Q: The target is an XRE family transcriptional regulator from unclassified Caudoviricetes, possibly just one domain of it.

Target sequence: MTKKHNIKIELEEMMWKRRIKSVNQLSKMTGLARTTITRILKGEAEQISFETLEKLCDVLQCDVADLIVRRKDEVS

Starting antibody Fv, numbered sequentially along each chain: VH: EVQLLESGGGLVQPGGSLRLSCAASGFDIDDQIMSWVRQAPGKGLEWVSAISGYRGETYYADSVKGRFTISRDNSKNTLYLQMNSLRAEDTAVYYCAKVTLESIYWGQGTLVTVSS VL: DIQMTQSPSSLSASVGDRVTITCRASQSIGTFLNWYQQKPGKAPKLLIYAASSLQSGVPSRFSGSGSGTDFTLTISSLQPEDFATYYCQQLFDPYKLTFGQGTKVEIK

Backbone model:
Amino acid sequence: MTKKHNIKIELEEMMWKRRIKSVNQLSKMTGLARTTITRILKGEAEQISFETLEKLCDVLQCDVADLIVRRKDEVS
Amino acid sequence: EVQLLESGGGLVQPGGSLRLSCAASGFDIDDQIMSWVRQAPGKGLEWVSAISGYRGETYYADSVKGRFTISRDNSKNTLYLQMNSLRAEDTAVYYCAKVTLESIYWGQGTLVTVSS
Amino acid sequence: DIQMTQSPSSLSASVGDRVTITCRASQSIGTFLNWYQQKPGKAPKLLIYAASSLQSGVPSRFSGSGSGTDFTLTISSLQPEDFATYYCQQLFDPYKLTFGQGTKVEIK
């Protein structure tokens, strides 16, 4: 059985909400490496540390639930 | 490479219905802001509808609200526009678009003609 | 909703002329503004993003300027292939996109 998760980090739209225009701008504000941010934006990150999550939520002025989105199965 | 291929346009009578499709490749439609934008013959560009990224929230221009429905089928990587109660003023080329922070990526367009 | 007002609606110019097209937003949109070129029967082509950044592959005769509410597209020396319609488009609201009415550039 191929495992598939229904969880995504909605980083790009949260950046839009806070008028953060680029990876470089978010990197400067959070202190996170540009490559870390880029992997999240491309959907390539399968893990996120509590430290990274806290830095993102602080800068984006949001809760974890605003940033990490879980969808219910689309079967029904 | 981002590619968007619209289909399903054609001639339809006023009051009729039509479903447009937009097959996407080079990215996962599931987590991208997608839009429909139309252009009536000889006229400018007009935004019609959008769907947000992973959350899938939908937005409509006032001119189509209640008549058009945007949706997607993630297993087919395809965006749809269901158009009901069509009017002559809906006649246009309909473009599918991928919306990013820096740009909009456009399909080739599909013509919808609403005529008696 | 953010309204985009573009001027002029059309213009005629000679090859080599400097052409200026303006766009005004109904509210401040920062630098969230794109410029597109569209030729008959084609999808719009991005020229300028983020108000002033030149898209890859676009000739350097195209430039953009402005922020807030007032924006300008400039073609420094008009070429025959620049006969097209030009649109500004705000990206401040990524869901409810709005476009200027367009500027048709005709070459005499």
């Amino acid at each position: 059985m191929t495992k598939k998760h229904n969880i995504k980090i909605e980083l790009e739209e949260m950046m839009w909400k806070r008028r953060i225009k680029s990876v470089n701008q978010l990197s400067k504000m959070t202190g996170l490496a540009r490559t870390t941010i880029t992997r999240i934006l491309k959907g390539e990150a399968e893990q996120i540390s509590f430290e990274t999550l806290e830095k993102l939520c602080d800068v984006l002025q949001c809760d974890v639930a605003d940033l990490i989105v879980r969808r219910k199965d689309e079967v029904s | 490479e981002v590619q968007l291929l619209e289909s399903g346009g054609g001639l339809v009578q006023p009051g009729g219905s039509l479903r447009l499709s937009c097959a996407a490749s080079g990215f996962d439609i599931d987590d991208q802001i997608m839009s429909w934008v139309r252009q009536a013959p000889g006229k400018g560009l007009e935004w019609v509808s959008a769907i947000s990224g992973y959350r899938g929230e939908t937005y409509y221009a006032d001119s189509v609200k209640g008549r058009f429905t945007i949706s997607r089928d993630n297993s087919k990587n395809t965006l749809y526009l269901q158009m009901n109660s069509l009017r002559a003023e809906d006649t246009a080329v309909y473009y599918c678009a991928k919306v990013t922070l820096e740009s909009i990526y456009w399909g080739q367009g599909t013509l919808v003609t609403v005529s008696s | 909703d953010i309204q985009m007002t573009q001027s002029p609606s059309s213009l005629s110019a000679s090859v080599g002329d400097r052409v200026t097209i303006t766009c005004r937003a109904s509210q401040s949109i920062g630098t969230f503004l794109n410029w597109y070129q569209q030729k008959p029967g084609k999808a719009p082509k991005l020229l300028i993003y983020a108000a002033s950044s030149l898209q890859s592959g676009v000739p350097s005769r195209f430039s953009g300027s402005g922020s807030g509410t007032d924006f300008t597209l400039t073609i420094s020396s008009l070429q025959p292939e620049d006969f097209a319609t030009y649109y500004c488009q705000q990206l401040f609201d990524p869901y409810k996109l709005t476009f200027g009415q367009g500027t048709k550039v005709e070459i005499k």

A: All structures and binding effects here are computed predictions, and none has been measured.

Q: Is the heavy G53->T mutant predicted to retain less affinity than the starting design, our baseline?

A: Yes, it is predicted to retain less. Heavy G53, in CDR-H2, hydrogen-bonds through its backbone to target E13. With threonine there, the complex has no reliable modelled arrangement, so the new contacts are unknown. Glycine may allow a close approach or a backbone shape that a branched side chain cannot.

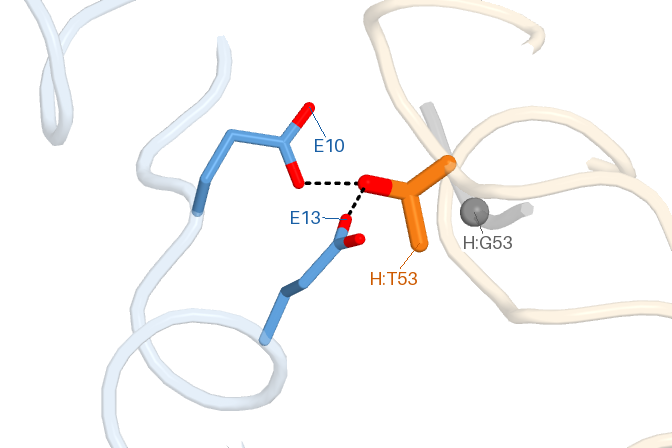
Heavy G53->T near target E10 and E13, with the old side chain in gray, the new one in orange and target residues in blue. Throughout, dashed lines are the polar contacts of just the one model drawn; only those that persist from model to model count as bonds in the text.

Q: In short, what is the expected effect of heavy S52->R on binding?

A: It is expected to diminish binding. Heavy S52, also in CDR-H2, only grazes target E13. Arginine could in principle pair with that glutamate, but this mutant cannot be placed on the target with confidence either. The long side chain may simply lack room.

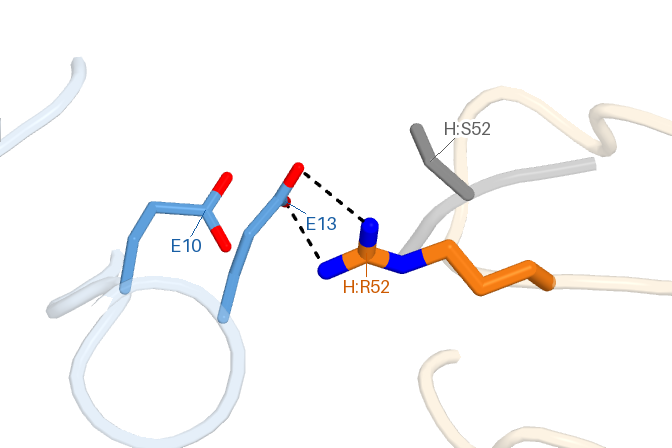
Heavy S52->R with target E10 and E13.

Q: If we introduce heavy D31->L, should we expect the binder to improve?

A: Yes, an improvement is expected, and this mutant becomes the baseline. In CDR-H1, the aspartate forms a salt bridge with K8 on a target strand, whereas leucine packs against the same residue. Lysine has a long hydrocarbon stem beneath its charge, and covering it may be worth more than an ion pair that competes with water.

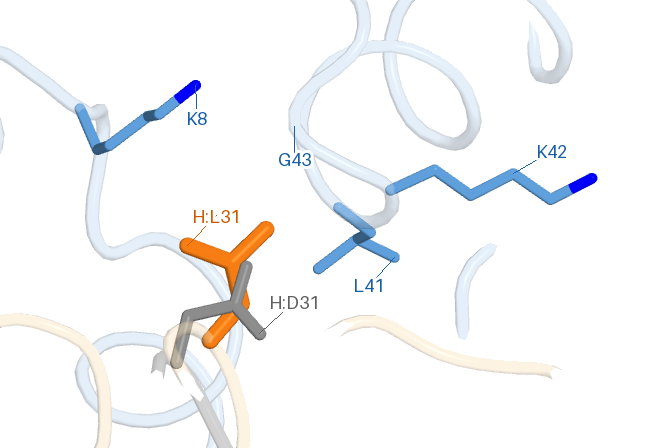
Heavy D31->L with target K8, L41, K42 and G43.

Q: Is predicted binding lower or higher after heavy R55->M?

A: Lower. In this baseline, heavy R55 of CDR-H2 makes a salt bridge and a backbone hydrogen bond with target E10, hydrogen-bonds to the backbone of target D66, and rests against target V69. Methionine keeps only the V69 packing, and neighboring heavy Y54 loses touch with target I7. Methionine has much of arginine's length but lacks its charged, hydrogen-bonding tip, which is probably what the site needs.

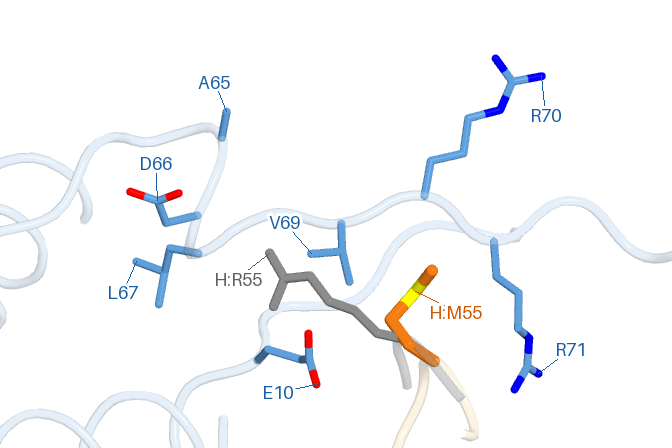
Heavy R55->M with target E10, D66, V69 and nearby residues.

Q: Should light P94->L be considered a downgrade from the baseline?

A: Yes, a predicted downgrade. Light P94, in CDR-L3, lies against W16 on a target helix. Leucine does too, but the surroundings rearrange. Light F92 gains a backbone hydrogen bond to W16 and light Y95 packs on it, while heavy I33 and V99 lose their packing on it and light L91 loses its backbone hydrogen bond. Proline's rigid ring may shape the loop so that both chains can enclose the tryptophan.

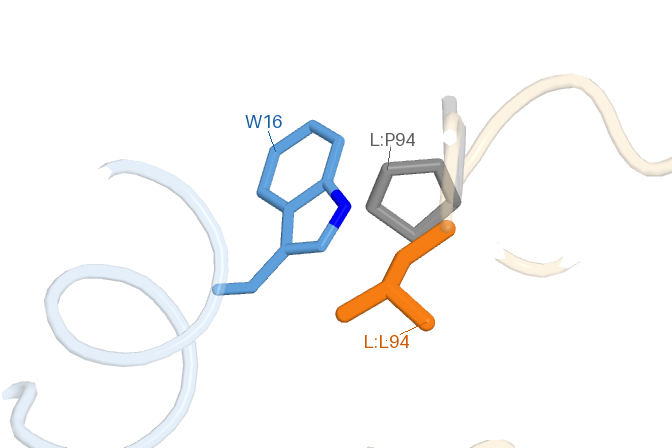
Light P94->L with target W16.

Q: Is the light F32->W mutant predicted to retain less affinity than the baseline?

A: No, it is predicted to hold more, and it joins heavy D31->L in the baseline. In CDR-L1, phenylalanine lies against target R19 and K21. Tryptophan keeps those contacts and also reaches target W16. Aromatic faces suit the long, positively charged side chains of arginine and lysine, and the larger ring system likely helps by extending that surface to W16.

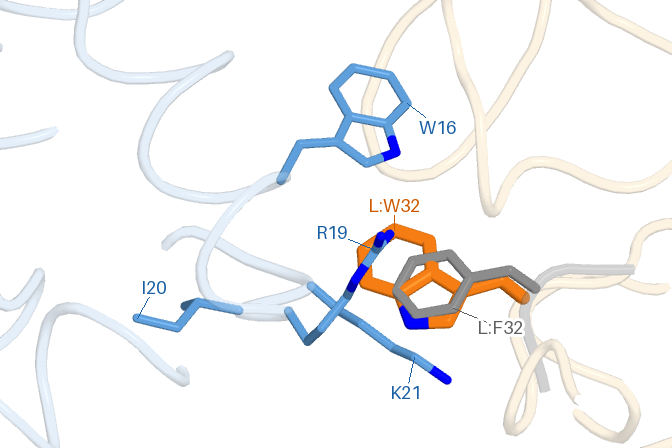
Light F32->W with target W16, R19, I20 and K21.

Q: What effect on binding is expected from heavy R55->H?

A: Binding is expected to weaken. In the current baseline, this CDR-H2 arginine hydrogen-bonds to the backbone of target D66 and packs on target V69. Histidine makes no lasting contact. Heavy Y54 also shifts, leaving target N6 and I7 for new contacts with target E10, E13 and D66. Taken with the methionine result, this suggests the position needs both reach and a hydrogen-bond donor.

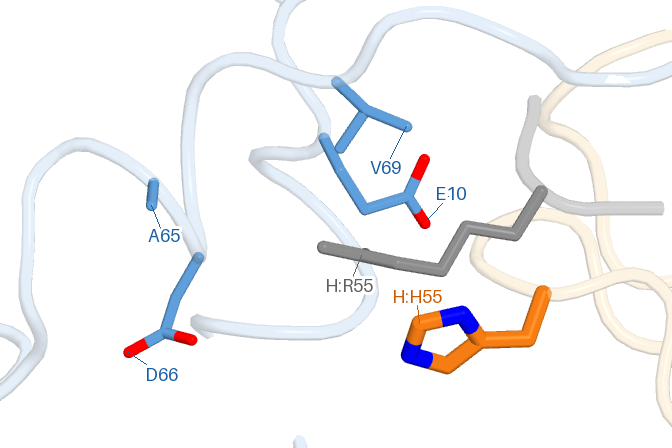
Heavy R55->H with target E10, A65, D66 and V69.

Q: Should we expect an improvement from light P94->V?

A: No, expect a decline. Valine still touches target W16, but it causes the same CDR-L3 rearrangement as leucine. Light F92 and Y95 gain contacts with W16, while heavy I33, heavy V99 and the backbone of light L91 lose theirs. Since hydrophobic side chains of different sizes behave alike, proline's backbone constraint is the likelier explanation.

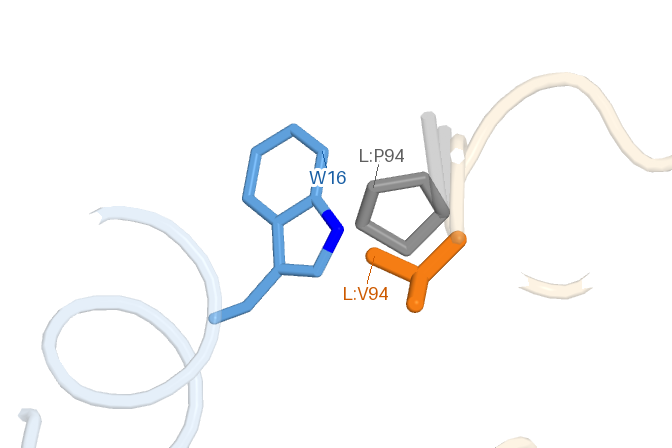
Light P94->V with target W16.

Q: Does heavy L101->F lower or raise predicted binding?

A: It lowers it. Heavy L101, in CDR-H3, nestles among target E12, M15, W16 and K21, and its backbone hydrogen-bonds to E12. Phenylalanine touches the same residues but loses the hydrogen bond. The larger, flat ring may push the backbone out of position.

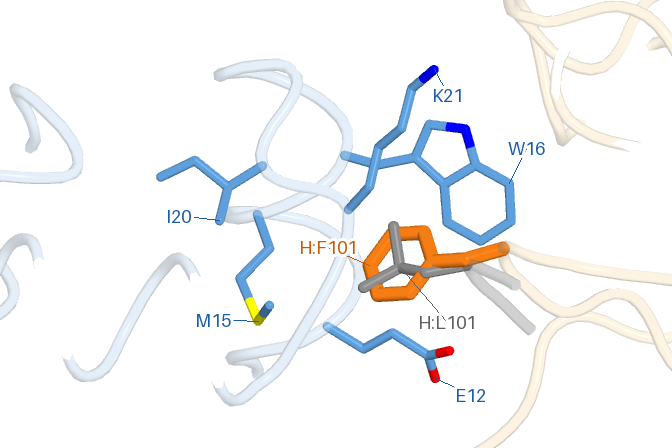
Heavy L101->F with target E12, M15, W16, I20 and K21.

Q: Would heavy L101->S count as a downgrade from the baseline?

A: Yes, a large predicted downgrade. Serine still touches target W16 and adds a hydrogen bond to the backbone of target K21. However, leucine's packing on target E12, M15 and K21 is gone, as is its backbone hydrogen bond to E12. This CDR-H3 site appears to need hydrophobic filling of about leucine's size, with too little costing more than too much.

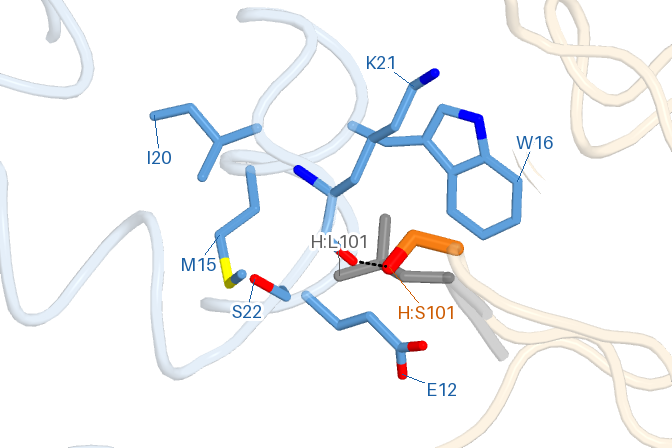
Heavy L101->S with target E12, M15, W16, I20, K21 and S22.

Q: Is the heavy E102->K mutant predicted to retain less affinity than the baseline?

A: No, its predicted affinity is about the same, so the baseline stands. Heavy E102, in CDR-H3, only brushes target K21 and S22, and lysine makes no persistent contact. Even a charge reversal makes little difference, which suggests this position lies at the edge of the interface.

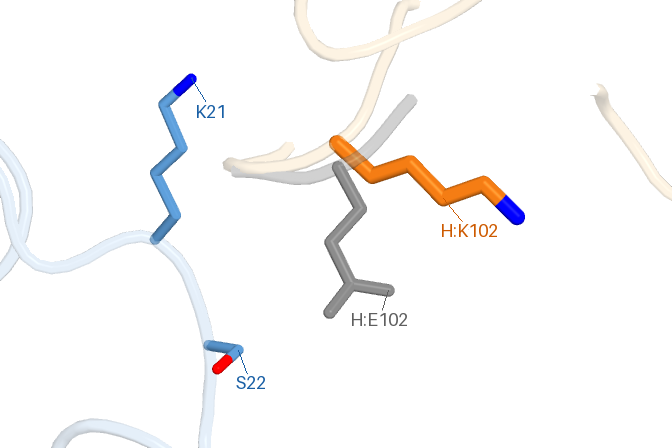
Heavy E102->K with target K21 and S22.

Q: Briefly, what should light F92->Q do to binding?

A: It is expected to diminish binding greatly. Light F92, in CDR-L3, packs on R19 in a target loop and hydrogen-bonds to it through the backbone. Glutamine keeps both interactions, so the contacts alone do not explain the drop. Plausibly, a flexible polar amide is a poor substitute for an aromatic face against arginine.

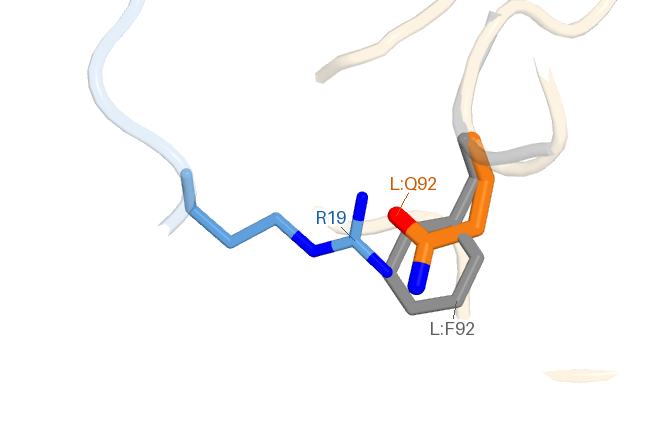
Light F92->Q with target R19.

Q: If we introduce light F92->Y, should the binder improve?

A: No, expect no meaningful change, and phenylalanine stays. Tyrosine preserves the packing and the backbone hydrogen bond with target R19, and its hydroxyl finds no new partner. That fits the idea that the ring is what counts.

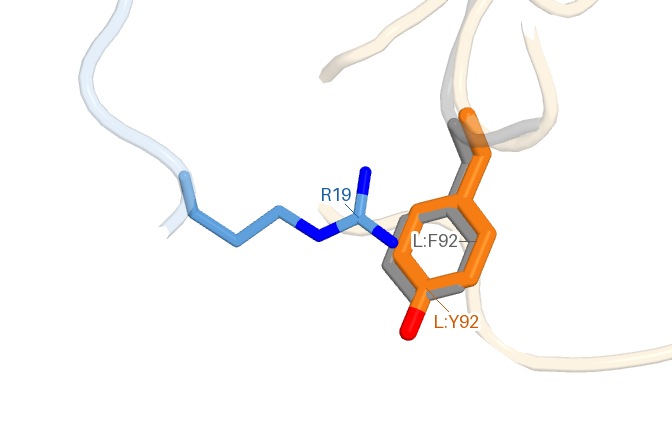
Light F92->Y with target R19.

Q: Is predicted binding lower or higher with light Y95->R?

A: Lower. Light Y95, in CDR-L3, both hydrogen-bonds to target E13 and packs against it. Arginine forms a salt bridge instead, and heavy S52 gains a hydrogen bond to E13. But heavy I33 no longer packs on E13, and target W16 loses both the packing of light W32 and the backbone hydrogen bond from light L91. The new charge pair seems not to repay the disturbance to this shared patch.

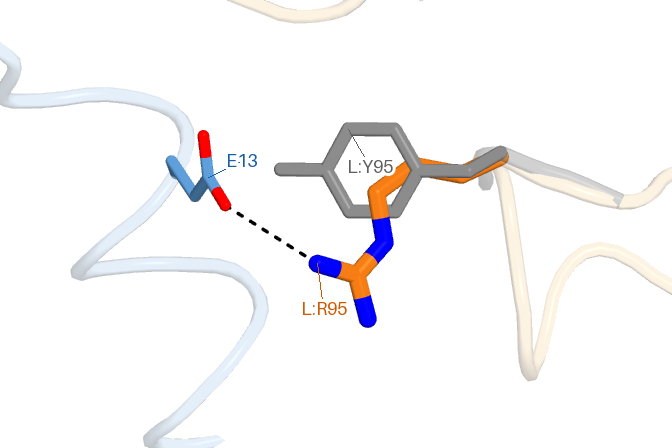
Light Y95->R with target E13.

Q: Should heavy Y54->L be considered a downgrade from the baseline?

A: No, it is a predicted upgrade and is carried forward. In CDR-H2, tyrosine spreads across target N6, I7, K8, V69 and R71. It hydrogen-bonds to the backbones of N6 and I7, and its own backbone bonds to target E10 and R71. Leucine has a smaller footprint, packing on K8, E10 and V69 and keeping the backbone bond to E10.

The gain may arise nearby. Heavy D28 now forms a salt bridge with target R71, heavy D30 packs against it, and heavy R72 in the framework no longer sits close to that like charge. Removing the bulky ring seems to let target R71 settle beside the acidic residues of CDR-H1.

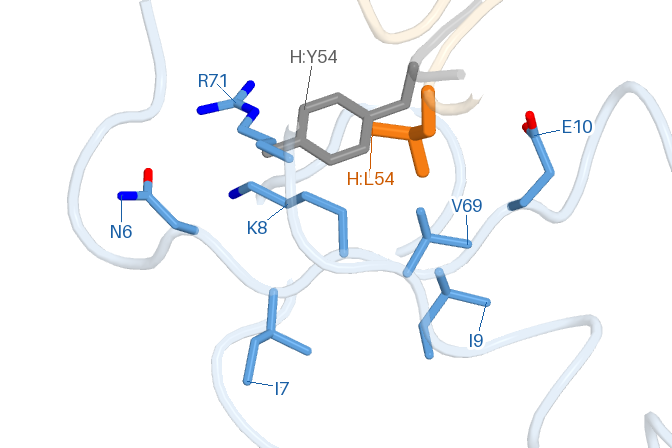
Heavy Y54->L with target N6, I7, K8, I9, E10, V69 and R71.

Q: Is the light T31->D mutant predicted to retain less affinity than this baseline?

A: No, it is predicted to retain about the same, so it is not adopted. Light T31, in CDR-L1, hydrogen-bonds to target K21, and aspartate turns that into a salt bridge. The added attraction may be offset by the cost of drawing a charged group away from water.

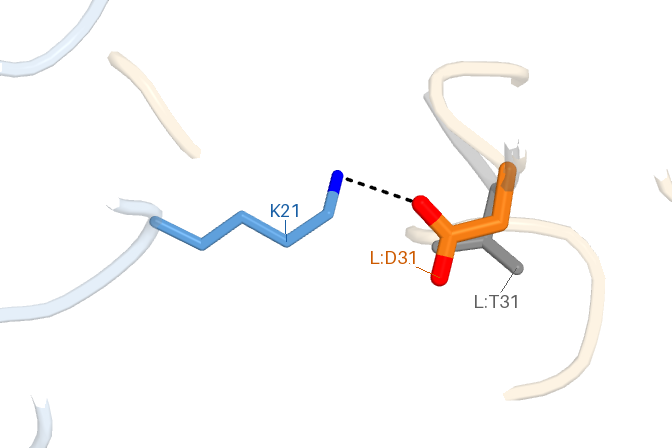
Light T31->D with target K21.

Q: What is the expected effect of light T31->E on binding?

A: Essentially none is expected, and threonine stays. Glutamate also replaces the hydrogen bond to target K21 with a salt bridge. Neither the shorter nor the longer acid helps, so a neutral polar partner appears sufficient here.

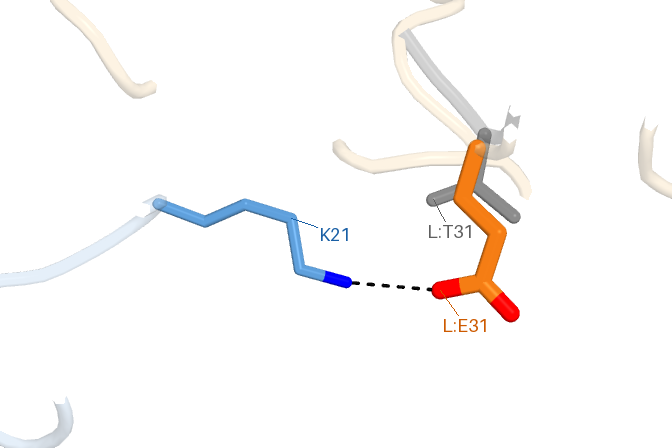
Light T31->E with target K21.

Q: Should we expect light F92->W to improve the binder?

A: No, expect no real change, and the baseline stands. Tryptophan makes the same packing and backbone hydrogen bond with target R19 as phenylalanine. This CDR-L3 position seems to need an aromatic ring, but unlike at light position 32, the larger one reaches nothing new.

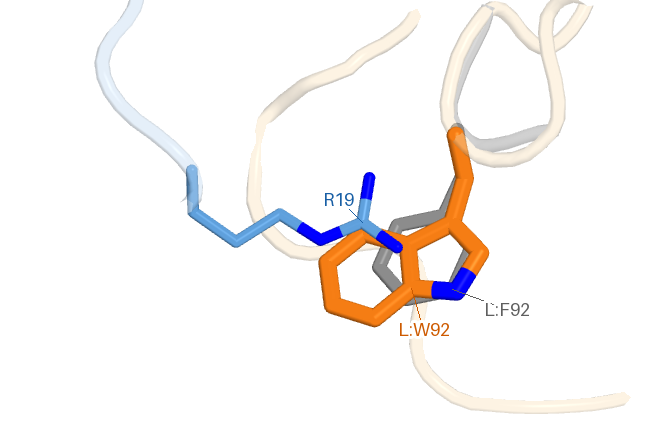
Light F92->W with target R19.

Q: Which design is best overall?

A: The one carrying heavy D31->L + heavy Y54->L + light F32->W. Its interface is modelled with confidence, and its predicted binding is far better than that of the starting design.

Final sequence: VH: EVQLLESGGGLVQPGGSLRLSCAASGFDIDLQIMSWVRQAPGKGLEWVSAISGLRGETYYADSVKGRFTISRDNSKNTLYLQMNSLRAEDTAVYYCAKVTLESIYWGQGTLVTVSS VL: DIQMTQSPSSLSASVGDRVTITCRASQSIGTWLNWYQQKPGKAPKLLIYAASSLQSGVPSRFSGSGSGTDFTLTISSLQPEDFATYYCQQLFDPYKLTFGQGTKVEIK

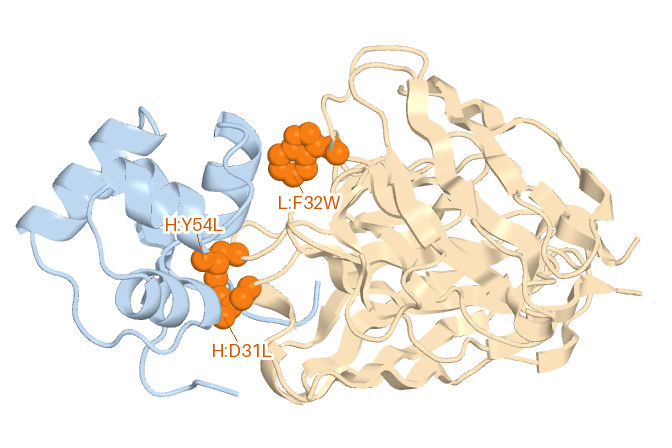
The whole final complex, with the target in pale blue, the binder in pale orange and the side chains that differ from the start as orange spheres.

Q: What does this target want from a binder?

A: The predictions favor enclosing target W16 from both chains, using heavy I33, V99 and L101 and light W32, L91 and P94. Leucine fits best of the residues tried at heavy 101, and proline at light 94. Target R19 and K21 favor aromatic faces, with tryptophan at light 32 and phenylalanine, tyrosine or tryptophan at light 92. Target E13 is best served by light Y95 and the backbone of heavy G53, with heavy S52 left small.

Around target K8, E10 and V69, the predictions favor leucines at heavy 31 and 54. Heavy D28 and D30 pair with target R71, while heavy R55 supplies a long donor that reaches the backbone of target D66.

They disfavor enlarging heavy 52 or 53, replacing heavy R55 or light P94, and putting the polar residues tried in place of heavy L101 or light F92. Charge changes at light 31 and heavy 102 make little difference, and a new salt bridge at light 95 comes with weaker predicted binding. Although this surface is rich in charges, the predictions mostly reward well-fitted hydrophobic and aromatic packing against it.